# Designing a nanobody against a flavodoxin family protein

The target is a flavodoxin family protein from Desulfomicrobiaceae.

Target sequence: MELVLSLSPHKGGTTETLAAAVAGMRQARCLFLRDFHITPCRGCGACRQGVCPLAAGDDAEALFARVAAASRLIMVAPVYFYHVPALAKAWIDRAQTRYWSGPPAVASKPAAALLVAGRPRGEELFSGIVRTLRFFLPYLGFALGPVVGLRGVEGPGDLDACVWEAVRGGLAAWPHPEGG

Starting nanobody, numbered sequentially along the chain: QVQLVESGGGSVQAGGSLRLSCVASGDTLRLYAMGWFRQAPGKEREGVAALVTTSGIAYYADSVKGRFTVSLDNAKNTVYLQMNSLKPEDTALYYCAADEVIDLYRGFLADYEYWGQGTQVTVSA

The predicted pose of the binder on its target:
């Protein structure tokens, strides 16, 4: 099952609109991170020798399990201050529970990302997110492939024909060419 | 840890053709976007053409559509820019560029991480 996961904290905004539309076009399941309760990791270290003390009280591990069960993953995220939003980073940090054992021996399931930024300019606007996702995703069994960065997109009305062609073009032939 | 080396620049008369080549080396498996930018004296650098390395789908500036073609030979890690019907306005230093991100501003080329040294193209009236 292919999964599209929106990392946006904002209900009904550009990122969620893009995620839902991509999932519809690809007949994929769509999940929204903001629907899950995530308490940030507190750095306590308890998960090195046991279970995370936060796990019984939130959805972080349940979401990891849902994502790790997917055969293909598309992450859709807005850019907040040159990175993913705080909620998304809080969820990523909870992968500390998986860090101590290392990633699975085979972590080659395909993943892609669509990154949405309002600003037209800025060096390295996406590179922090790419670095984080490249190191994070293997712990869920994925290898990060193509990333599409979409600048100058500030609302759902900016998802025009040019933006959709860019999304389609960036995901073309990944991971399977669509039959036409 | 990516190096880009351009070649193929030179001087031609208006209406002529040139083919630029750019060989990528180093950690190239994660390059999902490759293409060409140019900068004329006194002007800002502008995107010319780029492609998605996995699909070959290409993007072009309006000023070059129909005249320029970008292509990729994955086996040689080489991107080409075929420039036909050249105009004096095409005179510029042409840079090969690449990125791990397919980085677009509203469907057009944005900024890329890795850059070649540039190759000069001069078109005489």
């Amino acid at each position: 099952m292919e999964l599209v996961l929106s990392l946006s904290p904002h209900k009904g905004g550009t990122t969620e609109t893009l995620a839902a539309a991509v999932a519809g076009m690809r007949q994929a399941r769509c999940l929204f991170l903001r629907d899950f309760h995530i308490t940030p990791c507190r750095g306590c270290g308890a998960c090195r020798q046991g279970v995370c003390p936060l796990a019984a009280g939130d959805d972080a591990e349940a979401l990891f399990a849902r994502v790790a069960a997917a055969s293909r993953l598309i992450m859709v995220a807005p850019v907040y201050f040159y990175h993913v939003p705080a909620l998304a980073k809080a969820w990523i940090d909870r992968a500390q529970t998986r860090y101590w054992s290392g990633p699975p021996a085979v972590a080659s399931k395909p993943a892609a990302a669509l990154l949405v930024a309002g600003r037209p300019r800025g060096e390295e606007l996406f590179s922090g997110i790419v670095r984080t996702l490249r190191f994070f995703l293997p712990y869920l069994g994925f290898a990060l492939g193509p990333v599409v960065g979409l600048r100058g997109v500030e609302g759902p009305g900016d998802l025009d024909a040019c933006v959709w062609e860019a999304v389609r073009g960036g995901l073309a032939a990944w991971p399977h060419p669509e039959g036409g | 840890q990516v190096q880009l080396v351009e070649s193929g620049g030179g001087s031609v008369q208006a209406g002529g053709s040139l083919r630029l080549s750019c060989v990528a080396s180093g950690d190239t498996l994660r390059l999902y976007a490759m293409g060409w930018f140019r900068q004329a004296p006194g002007k800002e650098r502008e995107g010319v053409a780029a492609l998605v390395t996995t699909s070959g789908i290409a993007y072009y500036a309006d000023s070059v559509k129909g005249r320029f073609t970008v292509s990729l030979d994955n086996a040689k890690n080489t991107v080409y820019l075929q420039m036909n019907s050249l105009k004096p306005e095409d005179t510029a230093l042409y840079y090969c560029a690449a990125d791990e991100v397919i980085d677009l501003y509203r469907g057009f080329l944005a900024d890329y991480e890795y850059w070649g040294q540039g190759t000069q193209v001069t078109v005489s009236a």

All structures and all gains or losses in binding described here are computed predictions, with no measurement to confirm them.

## The three loops and the target strand

What do Tyr32Lys in the binder's CDR1 and Thr54Asn in its CDR2 do together?

Result: The design ranks worse than the start, which remains the working design. Tyr32 rests against target Gly145 and Pro146, whereas lysine keeps only Gly145. Thr54 grazes target Ala172 and Ala173, and asparagine finds no lasting partner. Either edit could be responsible.

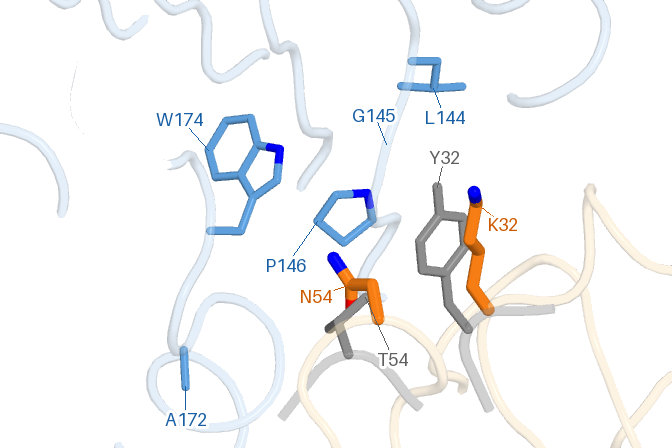
Tyr32Lys and Thr54Asn near target Gly145, Pro146 and Ala172, with old side chains gray, new ones orange and target residues blue. In every panel, a dashed line is a polar contact in that particular model; the text goes by what most predictions agree on, which may be fewer bonds.

How does Val101Thr in CDR3 fare?

Result: Predicted binding is weaker. Valine touches target Phe126 and the strand residue Val147, while threonine retains only Val147. The two side chains are similar in size, so the likely cost is putting a hydroxyl against a nonpolar patch.

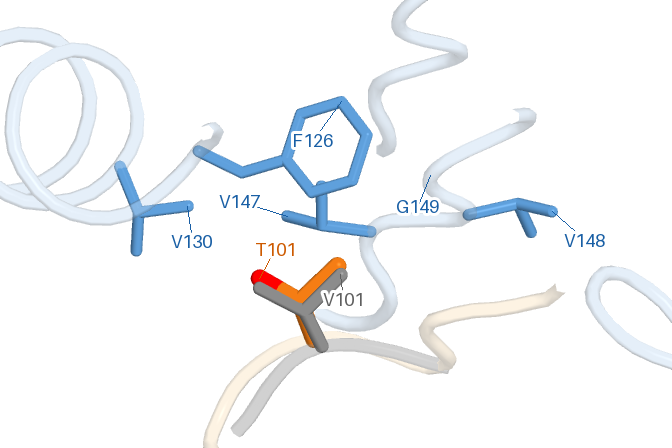
Val101Thr beside target Phe126, Val130 and Val147.

What if Thr54Asn is paired with Leu104Tyr in CDR3?

Result: The modelled interface improves greatly, and both edits enter the working design. Tyr104 keeps leucine's backbone hydrogen bonds to target Gly149 and Arg151 and its contact with Ala166, and also reaches Leu150 and Val163. The larger ring plausibly fills space between the target's strand and helix. Asn54 now hydrogen bonds to the backbone of target Gly170 and Ala172, so this design alone cannot divide the credit.

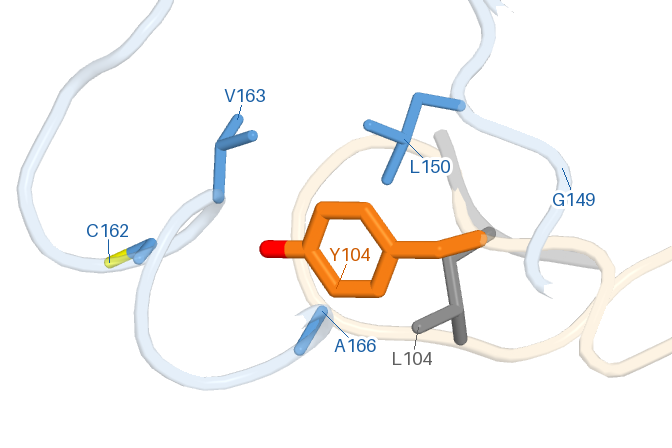
Leu104Tyr among target Leu150, Cys162, Val163 and Ala166.

What happens one position earlier, with Asp103Tyr?

Result: This is a far poorer predicted binder. Asp103 lies against target Phe126 and forms a salt bridge with Arg151. With tyrosine, the nanobody cannot be placed reliably on the target, perhaps because the charge is gone or the ring is too bulky.

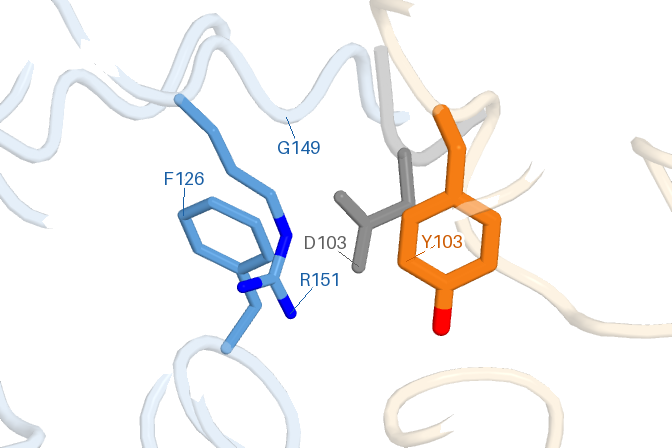
Asp103Tyr next to target Phe126, Gly149 and Arg151.

Does Val52Ile in CDR2 make a difference?

Result: Predicted affinity is higher, and Ile52 joins the working design. Valine only brushes target Gly169 and Gly170, while isoleucine settles against Gly169. Glycines leave a helix surface open, and one extra carbon may be enough to close the gap. Nearby, binder Ser55 gains contact with target Gly169, and binder Ile57 shifts from there to target Glu165.

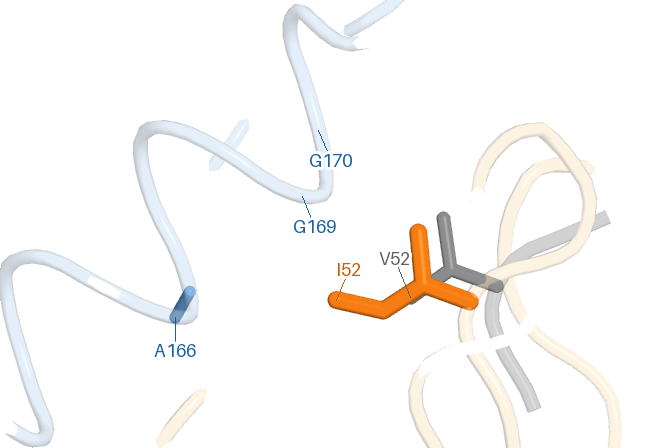
Val52Ile facing target Ala166, Gly169 and Gly170.

## Aromatic side chains in CDR1 and CDR3

What does Tyr32Ile do in CDR1?

Result: The design ranks far worse. Tyrosine covers target Gly145 and Pro146, and the isoleucine design yields no trustworthy complex. Aromatic rings often stack well on proline and exposed backbone, which a branched side chain may be unable to imitate.

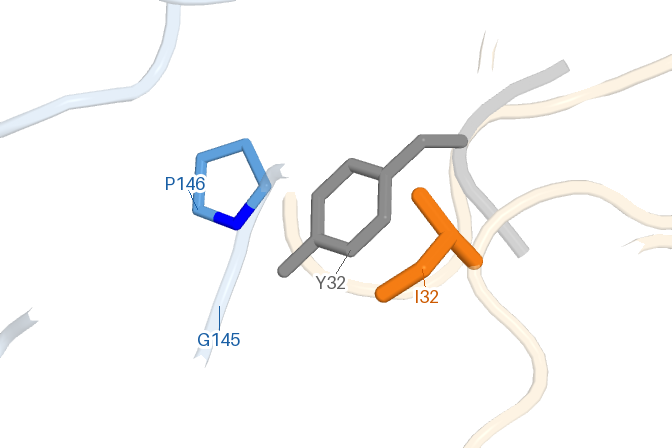
Tyr32Ile beside target Gly145 and Pro146.

How do Asn54Tyr and Tyr104Phe fare as a pair?

Result: The modelled interface deteriorates sharply. Tyr54 touches target Pro146 and keeps the hydrogen bond to Gly170, but loses the one to Ala172. Phe104 preserves the backbone bonds and gains target Val148, yet gives up Cys162 and Val163. Binder Ser55 also loses its hold on target Gly169. Reduced contact with the helix may explain the drop, though neither edit is isolated.

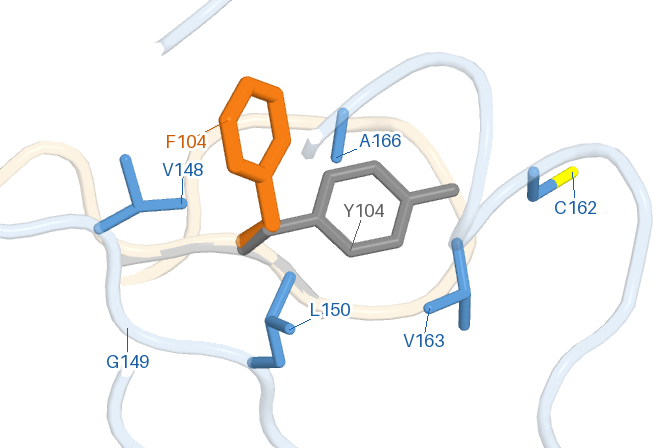
Tyr104Phe among target Val148, Leu150, Cys162, Val163 and Ala166.

What about Tyr32His together with Asp103Trp?

Result: Predicted binding is far weaker. The edits replace both the ring on target Gly145 and Pro146 and the charge paired with target Arg151. No dependable binding arrangement emerges, so the new side chains cannot be judged separately.

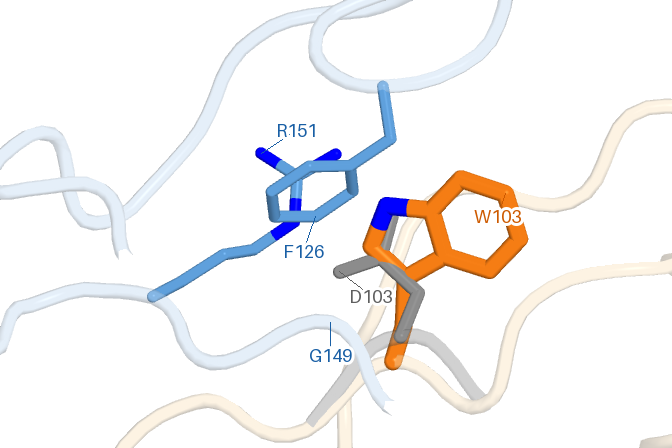
Asp103Trp near target Phe126, Gly149 and Arg151.

What does Tyr104Val do on its own?

Result: Predicted affinity is much lower. Valine keeps the backbone bonds to target Gly149 and Arg151 and still touches Ala166, but loses Leu150, Cys162 and Val163. With the backbone pairing intact, the loss probably reflects the side chain's shorter reach.

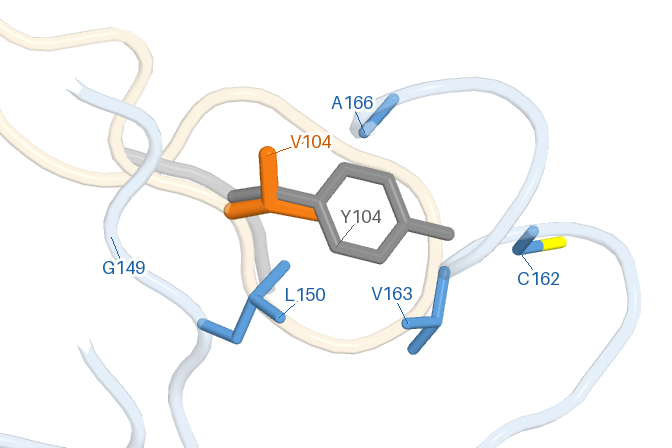
Tyr104Val with target Leu150, Cys162, Val163 and Ala166.

How does the binder respond to Ile57Pro in CDR2 and Tyr105Gly in CDR3?

Result: It ranks far worse. Before the edits, Ile57 meets target Glu165, and Tyr105 lies against target Pro120, Arg151 and Gly152. Afterwards, the binder's position is uncertain. Proline restricts the backbone and glycine removes an entire ring, so either could unsettle the interface.

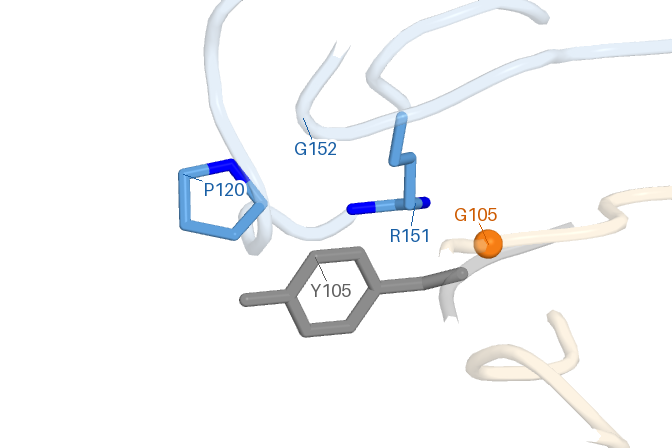
Tyr105Gly beside target Pro120, Arg151 and Gly152.

## The nonpolar patch and the polar rim

What comes of combining Asn54Thr with Val101Ala?

Result: The pair makes a much poorer predicted binder. In the working design, Asn54 bonds to the backbone of target Gly170 and Ala172, and Val101 contacts target Phe126 and Val147. The edited complex is too uncertain to show what replaces these contacts.

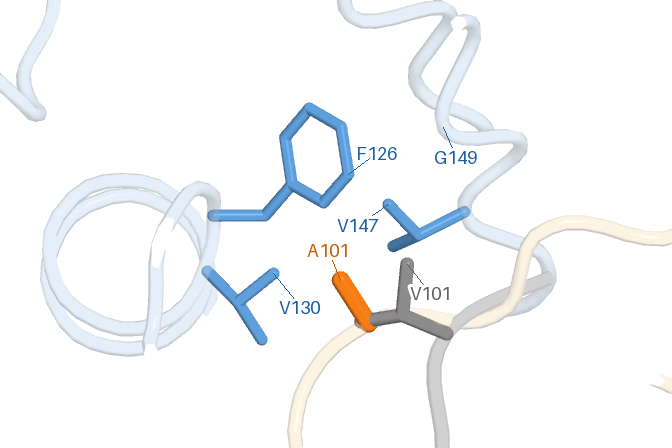
Val101Ala near target Phe126, Val130 and Val147.

And what does Asn54Thr do alone?

Result: Predicted binding is essentially unchanged, and the working design keeps Asn54. Threonine bonds to the backbone of target Gly169 and Gly170 and touches Ala173, apparently a fair exchange for asparagine's bonds. This points to Val101Ala as the main cost in the previous design, and to Leu104Tyr as the main gain when it was paired with Thr54Asn.

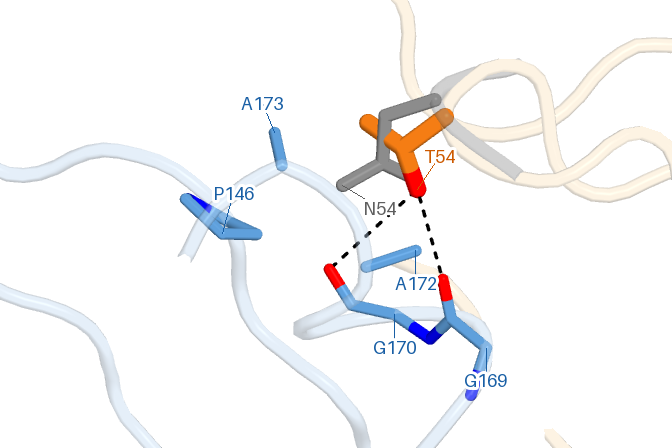
Asn54Thr with target Gly169, Gly170, Ala172 and Ala173.

What do Phe108Glu and Asp111Asn do further along CDR3?

Result: The design ranks better and becomes the working design. Neither phenylalanine nor glutamate at binder position 108 touches the target consistently. Asp111 contacts target Glu123, bonds to the Glu124 backbone and forms a salt bridge with Arg151, while asparagine only skims Glu123 and Arg151. Binder Val101 also loses target Phe126. These losses do not explain the gain, although removing a negative charge near target Glu123 might help.

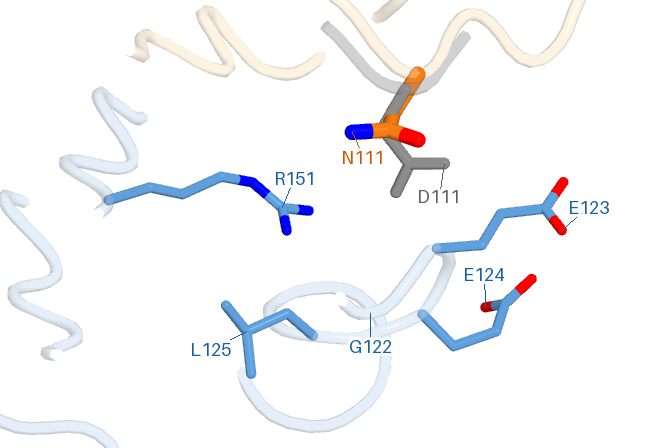
Asp111Asn near target Glu123, Glu124 and Arg151.

## Along the target strand and its flanks

How does Tyr104Val fare with Glu108 and Asn111 in place?

Result: The modelled interface deteriorates. Valine retains the backbone bonds and this time touches target Leu150 as well as Ala166, but it still misses Cys162 and Val163. Tyrosine's reach into the helix again seems to matter.

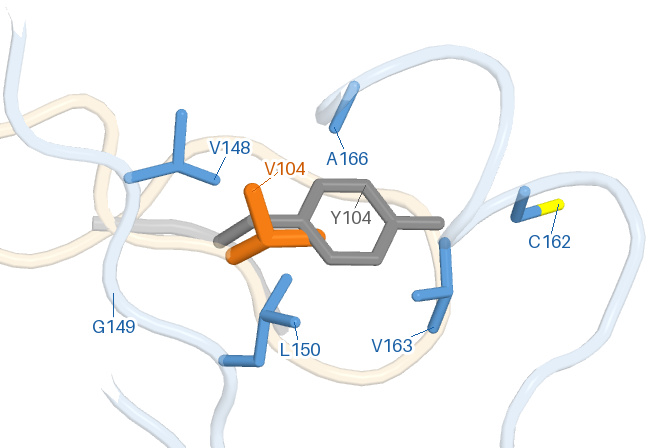
Tyr104Val among target Val148, Leu150, Cys162, Val163 and Ala166.

What follows from Tyr32Trp plus Val101Gly?

Result: Predicted affinity is far lower. Tyr32 covers target Gly145 and Pro146, and Val101 meets target Val147, but their replacements give no credible bound structure. An oversized ring, a missing side chain or a floppier CDR3 could each contribute.

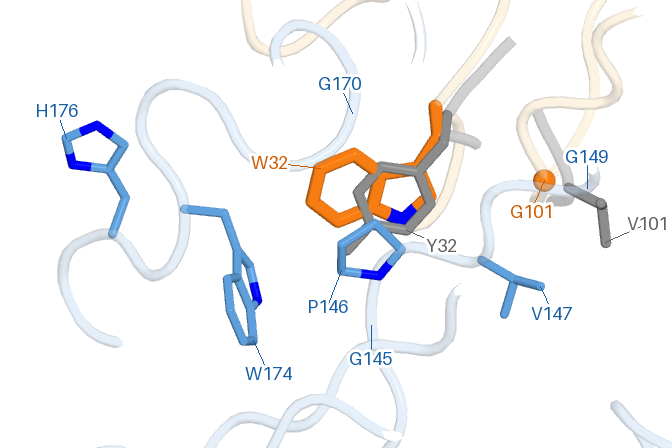
Tyr32Trp and Val101Gly near target Gly145, Pro146 and Val147.

What is the effect of Ser55Phe in CDR2 with Ile102Trp in CDR3?

Result: This design ranks much worse. Ser55 hydrogen bonds to the backbone of target Gly169, while Ile102 pairs its backbone with target Val147 and Gly149 and leans on Val148. The edited nanobody has no well-defined placement, possibly because one or both large rings crowd these close contacts.

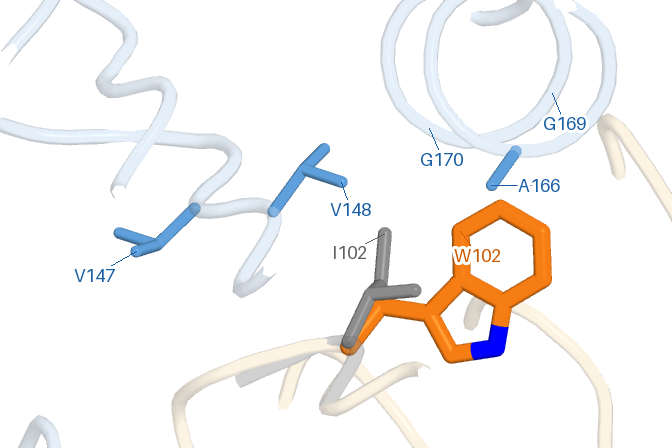
Ile102Trp beside target Val147, Val148, Gly169 and Gly170.

How does Tyr32Arg compare with the working design?

Result: Predicted binding is weaker. Tyrosine spans target Gly145 and Pro146, whereas arginine holds only Pro146. A flexible, charged chain seems to cover this surface less well than tyrosine's flat ring.

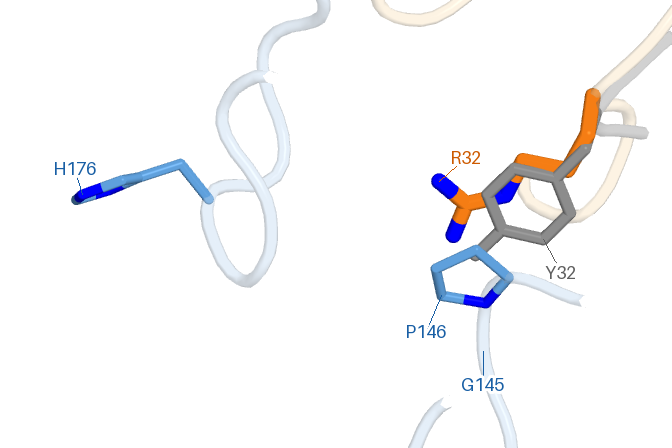
Tyr32Arg next to target Gly145, Pro146 and His176.

## What this target wants from a binder

The best design overall carries Val52Ile, Thr54Asn, Leu104Tyr, Phe108Glu and Asp111Asn. It ranks far better than the start, and its interface is predicted with confidence.

Final sequence: QVQLVESGGGSVQAGGSLRLSCVASGDTLRLYAMGWFRQAPGKEREGVAALITNSGIAYYADSVKGRFTVSLDNAKNTVYLQMNSLKPEDTALYYCAADEVIDYYRGELANYEYWGQGTQVTVSA

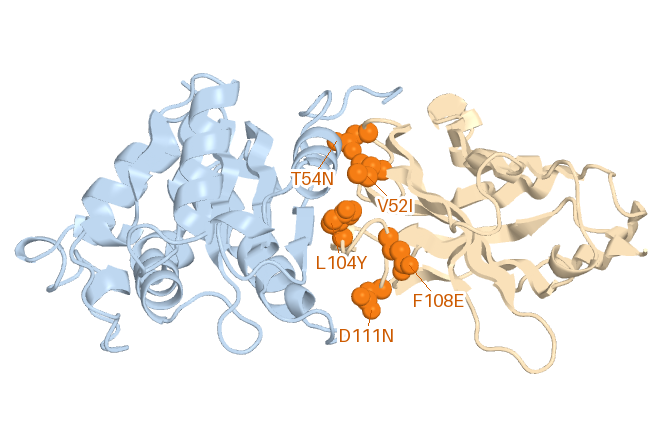
The whole final complex, with the target pale blue, the binder pale orange and side chains that differ from the start as orange spheres.

The predictions favor a CDR3 that pairs its backbone, through positions 102 and 104, with the target strand at Val147, Gly149 and Arg151. Along that stretch they favor nonpolar Val101, acidic Asp103 opposite target Arg151, and Tyr104 reaching across to the helix. Binder Glu100, Ile102 and Tyr105 also contact the target, though none is tested alone.

In the other loops, the predictions favor Tyr32 over target Gly145 and Pro146, Ile52 against target Gly169, and a small hydrogen-bonding residue, asparagine or threonine, at position 54. At the rim, binder Glu108 and Asn111 are favored as a pair, for reasons the contacts leave unclear.

The predictions argue against replacing Tyr32, making position 101 polar or smaller, trading Asp103 for an aromatic ring, and shortening Tyr104. On the less direct evidence of paired edits, they also discourage bulky rings at binder positions 54, 55 and 102, proline at 57 and glycine at 105.